The target is a DUF4303 domain-containing protein from Leptotrichia.

Target sequence: MKINNLTAEDVKFLKELKHELNTQDNRITANPRFYQIQHDRFVASCDGYGNYFVAVIDGEDFGVYTNDQEGVEELKNDLIFNYDEESSKEIEEITSLTVENLNNETLDLKCFPGDYEHVYLNAFLTERACKEHIEANRHHYQNPVDYLSYGFRNPELEKVLEILSKIEIMED

Starting minibinder: MRESDRDRRFESAERRYPKRFKFLTRRFRKKFEKTSGDELPAVAAKFVEHYAKLLFRMREAFEKARRR

Modelled complex:
């Protein structure tokens, strides 16, 4: 098959992609296979229960902590850096925080119980591209890993990947 | 932190520390705005102290995560 109007850069990309599609380690037998970013998203619960909570200060996300005494202690340790010894009222309110009493007007603190869920983003044809994206963008994600996924009853993607893995690339 | 509790805190250091520096800077900016000229050097010294401590904690957190 002849394809015209490709740059040298395009040819190099296709050669590398073909090579990776044929040599990368695939951990599942389902087809077609592709890679996603799996990471965690906090979901606030409607009923006030959860293994975690998000602390919101001044209307902004401050952090996510376990919904227990040790998670509250971590929140306290993080908050104290924002105040000096002249802020005695705020420091007193910080030290008095408990699992049962996390909302605080003096600190402008609102806490919302919830849990993390796995979410799956993007689509990469190669594991290498997925891992490179994660490393370059790690700060955008919570606990990101590359996740091998597949297209359920997706003959279009299956055909595209088959063609790309078998195409013969000829240089002029 | 106890061994059984190693995964209790899901938020990674890479996500936590940008937020903590943002909040630290905001609090001290507000304090600077309310501070008279005579007191500015002292408030600046406190800011540098708090910032340095937070940097140290960040480096420790990254080193701990790398050792896993």
């Amino acid at each position: 098959m002849k394809i015209n109007n490709l740059t040298a850069e395009d040819v190099k990309f296709l050669k590398e992609l073909k090579h990776e599609l044929n040599t990368q380690d695939n951990r599942i037998t389902a087809n077609p296979r592709f890679y996603q970013i799996q990471h965690d998203r906090f979901v606030a619960s409607c009923d006030g229960y959860g293994n975690y909570f998000v602390a919101v200060i001044d209307g902004e996300d401050f952090g996510v902590y376990t919904n227990d005494q040790e998670g509250v202690e971590e929140l306290k340790n993080d908050l104290i850096f924002n105040y000096d010894e002249e802020s005695s009222k705020e420091i007193e309110e910080i030290t008095s925080l408990t699992v049962e009493n996390l909302n605080n007007e003096t600190l402008d603190l609102k806490c919302f119980p919830g849990d993390y869920e796995h979410v799956y983003l993007n689509a990469f044809l190669t594991e290498r591209a997925c891992k490179e994206h994660i490393e370059a963008n790690r700060h955008h994600y919570q606990n990101p890993v590359d996740y091998l996924s597949y297209g359920f009853r997706n003959p279009e993607l299956e055909k595209v990947l088959e063609i790309l893995s078998k195409i013969e690339i000829m240089e002029d | 932190m106890r061994e059984s509790d190693r995964d209790r805190r899901f938020e990674s250091a890479e996500r936590r520390y940008p937020k903590r520096f943002k909040f630290l800077t905001r609090r001290f900016r507000k304090k600077f705005e309310k501070t008279s000229g005579d007191e500015l050097p002292a408030v600046a010294a406190k800011f540098v102290e708090h910032y340095a401590k937070l940097l140290f904690r960040m480096r420790e957190a990254f080193e701990k995560a790398r050792r896993r």

All structures and binding effects here are computed predictions, not measurements.

## Candidate 1: F10M+R20K+F23M+R27G

All four positions lie in the binder's first helix. Phe10 rests on the target's Tyr52 and Tyr116, Arg20 pairs with its Asp78, Phe23 covers its Ile57 and Phe62, and Arg27 pairs with its Asp58.

The predicted outcome is a large loss, and the starting design remains the incumbent. No reliable pose emerges. Losing aromatic rings and putting glycine in a helix could both hurt, but the effects can't be separated.

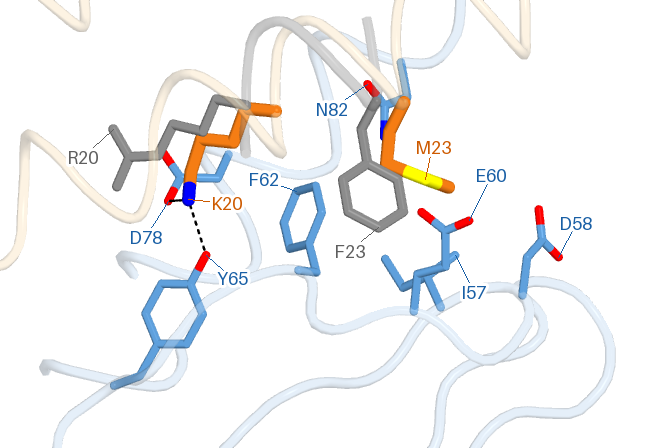
F23M and R20K near the target's Ile57, Phe62 and Asp78, with old side chains gray, new ones orange and target residues blue. In every panel, a dashed line is a polar contact in that particular model; the text follows the consensus of the predictions, so the two can differ.

## Candidate 2: D7R+F23V

Binder Asp7, early in the first helix, only grazes the target's Tyr52. Phe23 lies against the target's Ile57, Glu60, Asp61 and Phe62.

Carrying both mutations, the binder is predicted to bind much worse than the incumbent. Its placement becomes uncertain. Valine may be too short for Phe23's patch, though either mutation could be responsible.

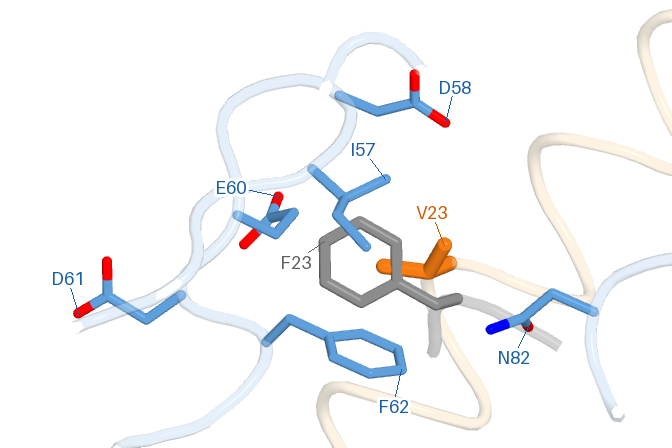
F23V beside the target's Ile57, Glu60, Asp61 and Phe62.

## Candidate 3: R2S+F23V

Here the same Phe23 substitution joins one at Arg2, in the binder's N-terminal loop, which has no lasting target contact.

This binder underperforms the incumbent in predicted binding, again without a dependable pose. Since Arg2 contributes no steady contact, the missing ring is the likelier cause.

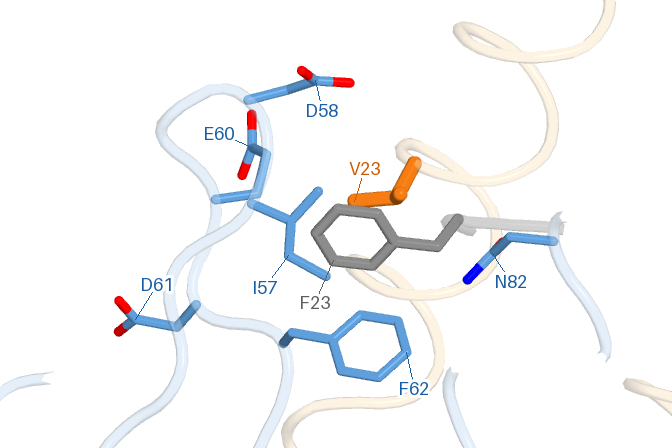
F23V with the target's Ile57, Phe62 and Asn82.

## Candidate 4: R57L

Arg57, in the binder's second helix, leans on the target's Phe81.

In silico, R57L should raise affinity, and it becomes the incumbent. Leu57 keeps that contact and binder Leu54 joins in, although binder Arg27 loses a hydrogen bond to the target's Tyr83. A compact hydrocarbon probably suits the aromatic ring better than a long, charged side chain.

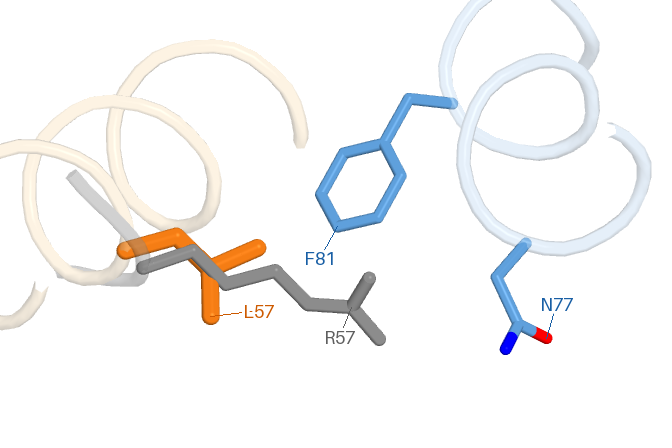
R57L next to the target's Asn77 and Phe81.

## Candidate 5: E14I+F23L+R26L+L54V

In the binder's first helix, Glu14 touches the target's Arg138 and Hip139-adjacent surface, Phe23 covers its Ile57 and Phe62, and Arg26 pairs with its Asp58 and Glu60. Binder Leu54 sits on the target's Phe81.

Predicted affinity stands far below the incumbent's, with no convincing pose. Removing salt bridges while shrinking two hydrophobic side chains offers several possible causes.

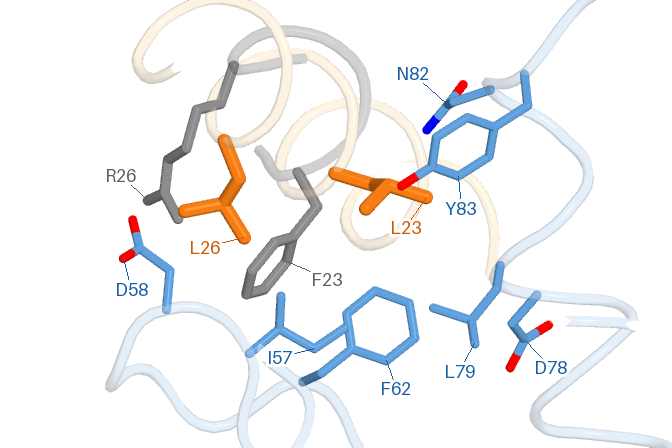
F23L and R26L near the target's Ile57, Asp58, Phe62 and Tyr83.

## Candidate 6: D7R

In the incumbent, binder Asp7 makes no stable contact with the target.

D7R is predicted to be strongly affinity-lowering, and the binder finds no clear placement. Lost contacts don't explain this. One guess is that the arginine-rich start of the helix tolerates more positive charge poorly.

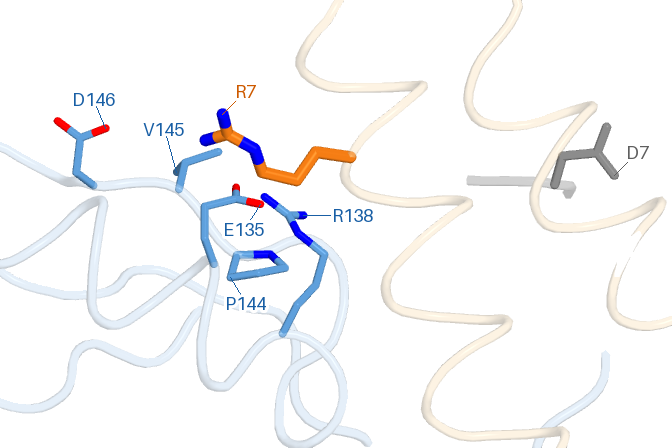
D7R laid onto the earlier design's pose, near the target's Glu135, Arg138 and Asp146.

## Candidate 7: R2S+R6E+F10E+H50L

Binder Arg2 now pairs with the target's Glu70, while Arg6 has no steady partner. Binder Phe10 rests on the target's Tyr65 and Glu74, and His50, in the second helix, hydrogen-bonds to the backbone of target Phe81.

The predicted outcome is an improvement, and all four mutations carry forward. Leu50 packs against Phe81. Ser2 and Glu6 hold no steady contacts, and Glu10 sits near the like-charged Glu74. Binder Arg9 and Lys30 gain salt bridges to the target's Asp40 and Asp58. More hydrophobic cover for Phe81 may help, as may less positive charge near the N-terminus, but no mutation can be credited alone.

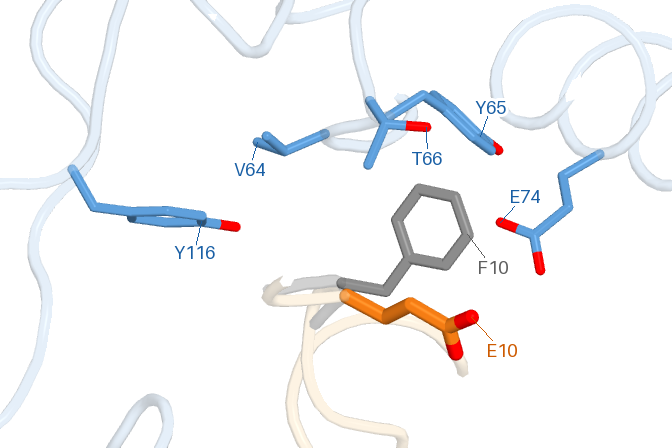
F10E among the target's Val64, Tyr65, Glu74 and Tyr116.

## Candidate 8: R20H

Binder Arg20, midway along the first helix, lies against the target's Asp78 and forms a salt bridge with it.

With R20H, the binder is expected to bind far worse than the incumbent. His20 touches Asp78 and hydrogen-bonds to the backbone of target Phe62, but the salt bridge is gone, and binder Leu50 and Leu54 leave Phe81. Shorter and mostly neutral, histidine seems a poor partner for this acid.

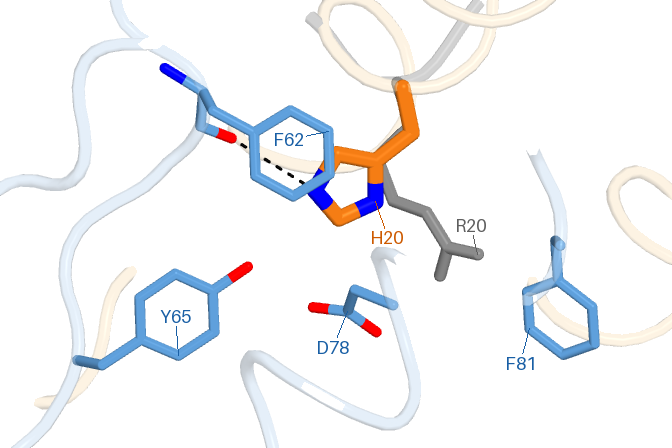
R20H beside the target's Phe62, Tyr65 and Asp78.

## Candidate 9: E11Q+R26K

Binder Glu11 hydrogen-bonds to the backbone of target Val64, close to the like-charged Asp61. Binder Arg26 pairs with the target's Asp58.

This binder falls far short of the incumbent in predicted binding and has no trustworthy pose. Both swaps look mild, and glutamine should even ease repulsion, so the contacts leave the result unexplained.

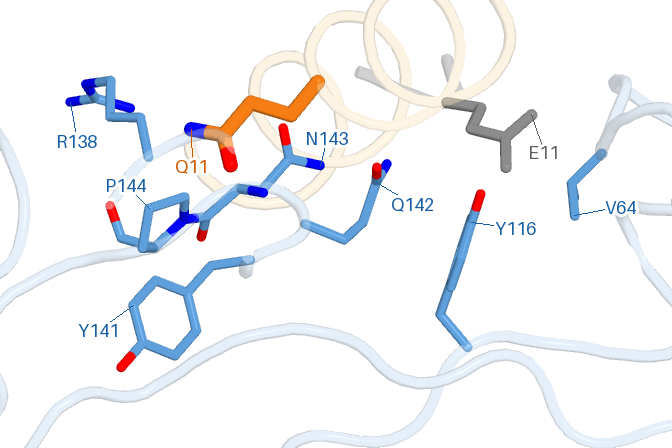
E11Q laid onto the earlier design's pose, near the target's Val64, Gln142 and Asn143.

## Candidate 10: K53R

Lys53, in the binder's second helix, packs against the target's Phe81.

In silico, K53R should lower affinity, so the incumbent stays. Arg53 touches the same ring and keeps the charge, leaving no evident reason for the drop.

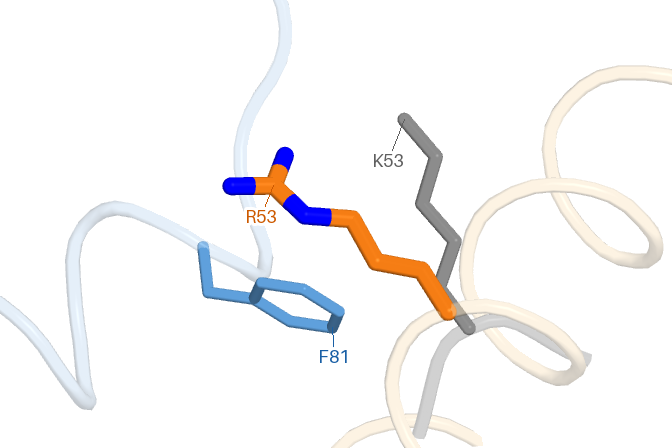
K53R beside the target's Phe81.

## Candidate 11: R9Y+R27F

Binder Arg9 pairs with the target's Asp40 and lies on its Tyr52 and Tyr116. Binder Arg27 hydrogen-bonds to the backbone of target Asn82 and rests on Tyr83.

Modelled affinity stands far below the incumbent's, and the pose is unresolved. Aromatic rings might preserve packing, but probably can't replace these arginines' charge and hydrogen bonding.

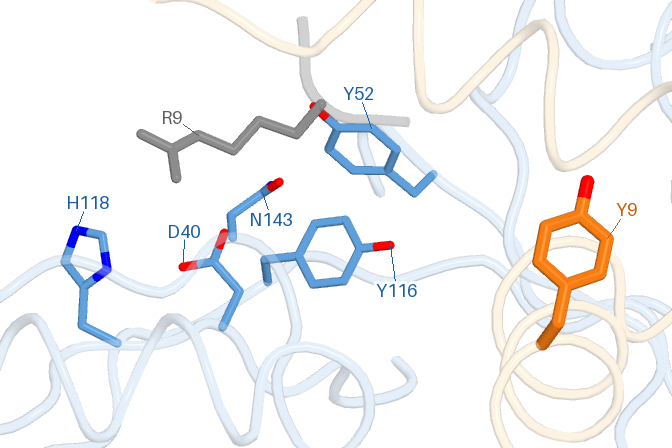
R9Y laid onto the earlier design's pose, near the target's Asp40, Tyr52 and Tyr116.

## Candidate 12: D7R+R16K

Binder Asp7 just brushes the target's Tyr52, while Arg16, further along the first helix, forms a salt bridge with the target's Asp78.

The pair is predicted to be strongly affinity-lowering. Arg7 makes a backbone hydrogen bond to target Asn143, but Lys16 scarcely reaches Glu74 or Asp78, and binder Arg9 loses target Asp40. Lysine's shorter reach may matter, though D7R already fared badly alone.

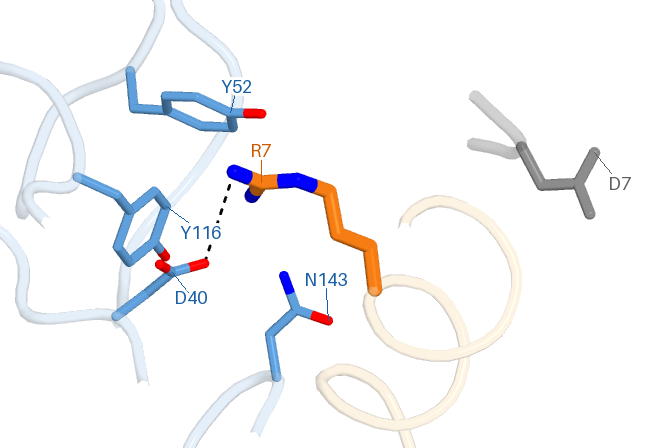
D7R, with the old binder laid onto the new pose, near the target's Asp40, Tyr52 and Asn143.

## Candidate 13: S12N+K53R

Ser12, in the binder's first helix, hydrogen-bonds to the target's Gln142, and binder Lys53 sits on the target's Phe81.

The predicted outcome is an improvement, giving a new incumbent. Asn12 hydrogen-bonds to both Tyr116 and Gln142 and packs on target Val64, while Arg53 stays on Phe81. The pose shifts, with binder Arg8 replacing Arg9 at the target's Asp40 and Tyr116. Since K53R alone hurt the same incumbent, asparagine's longer, polar side chain is the likely source of the gain.

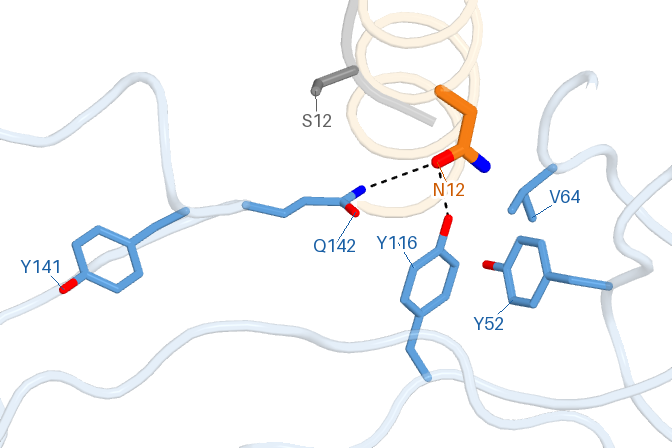
S12N among the target's Val64, Tyr116 and Gln142.

## Candidate 14: K19V

Binder Lys19, in the first helix, lies along the target's Asp61 and Phe62 and pairs with Asp61.

Carrying K19V, the binder is predicted to bind worse than the incumbent. Val19 retains only the Phe62 contact, and binder Leu50 slips off target Phe81. The site appears to need lysine's charged tip as well as its hydrocarbon stem.

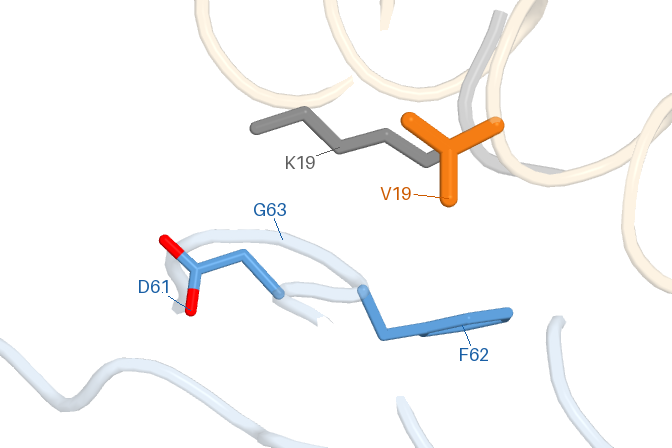
K19V beside the target's Asp61, Phe62 and Gly63.

## Candidate 15: F23V

Binder Phe23 now sits among the target's Ile57, Phe62, Asn82 and Tyr83.

This binder underperforms the incumbent in predicted binding. Val23 reaches Phe62 and Asn82 but loses Ile57 and Tyr83, and a new salt bridge from binder Arg27 to target Asp58 doesn't compensate. The patch seems to need a large ring, consistent with every earlier replacement of Phe23.

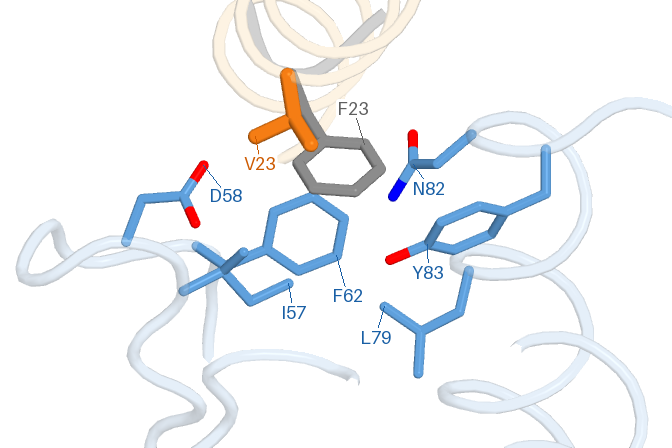
F23V among the target's Ile57, Phe62, Asn82 and Tyr83.

## Candidate 16: R15T

Arg15, in the binder's first helix, packs against target Gln142 and hydrogen-bonds to it.

In silico, R15T should lower affinity sharply. Thr15 bonds to the backbone of target Tyr141 instead, and binder Arg8 cedes the target's Asp40, Tyr52 and Tyr116 to Arg9. Threonine is probably too short to hold Gln142, undoing the arrangement gained in candidate 13.

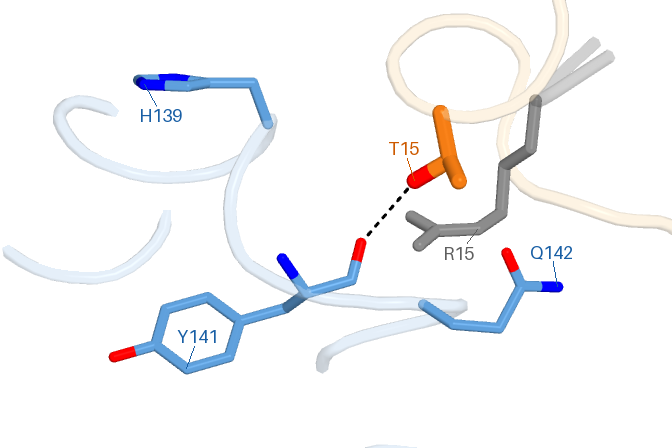
R15T near the target's His139, Tyr141 and Gln142.

## What the target wants

The best design is candidate 13, which carries R2S+R6E+F10E+S12N+H50L+K53R+R57L. It has a confidently modelled interface and is predicted to bind far better than the start.

Final sequence: MSESDEDRREENAERRYPKRFKFLTRRFRKKFEKTSGDELPAVAAKFVELYARLLFLMREAFEKARRR

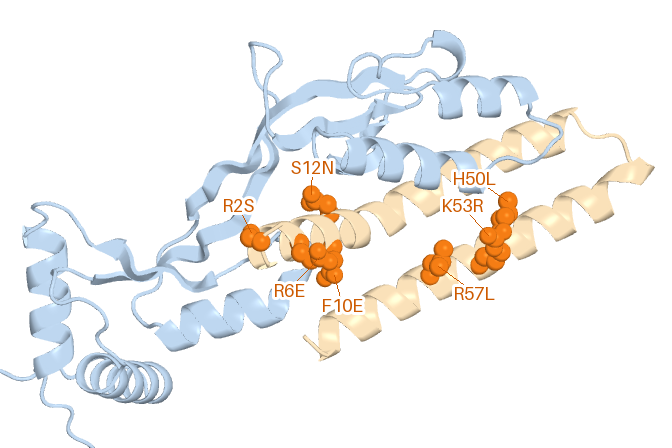
The final complex, with the target pale blue, the binder pale orange and side chains that differ from the start as orange spheres.

The predictions favor long, positive side chains along the first helix, facing the target's acids. Binder Arg20 at Asp78 and Lys19 at Asp61 have the most direct support, and Arg8, Arg9, Arg16 and Arg26 add further salt bridges. Binder Phe23 suits the patch around target Ile57 and Phe62, while Asn12 and Arg15 supply hydrogen bonds to target Gln142. On the second helix, leucines at 50, 54 and 57 appear to suit target Phe81, though only Leu57 was tested alone and it has no steady contact in the final model.

The predictions argue against shrinking binder positions 15, 19, 20 or 23, and against adding positive charge indiscriminately: even on this acidic target, every candidate with Arg7 does much worse.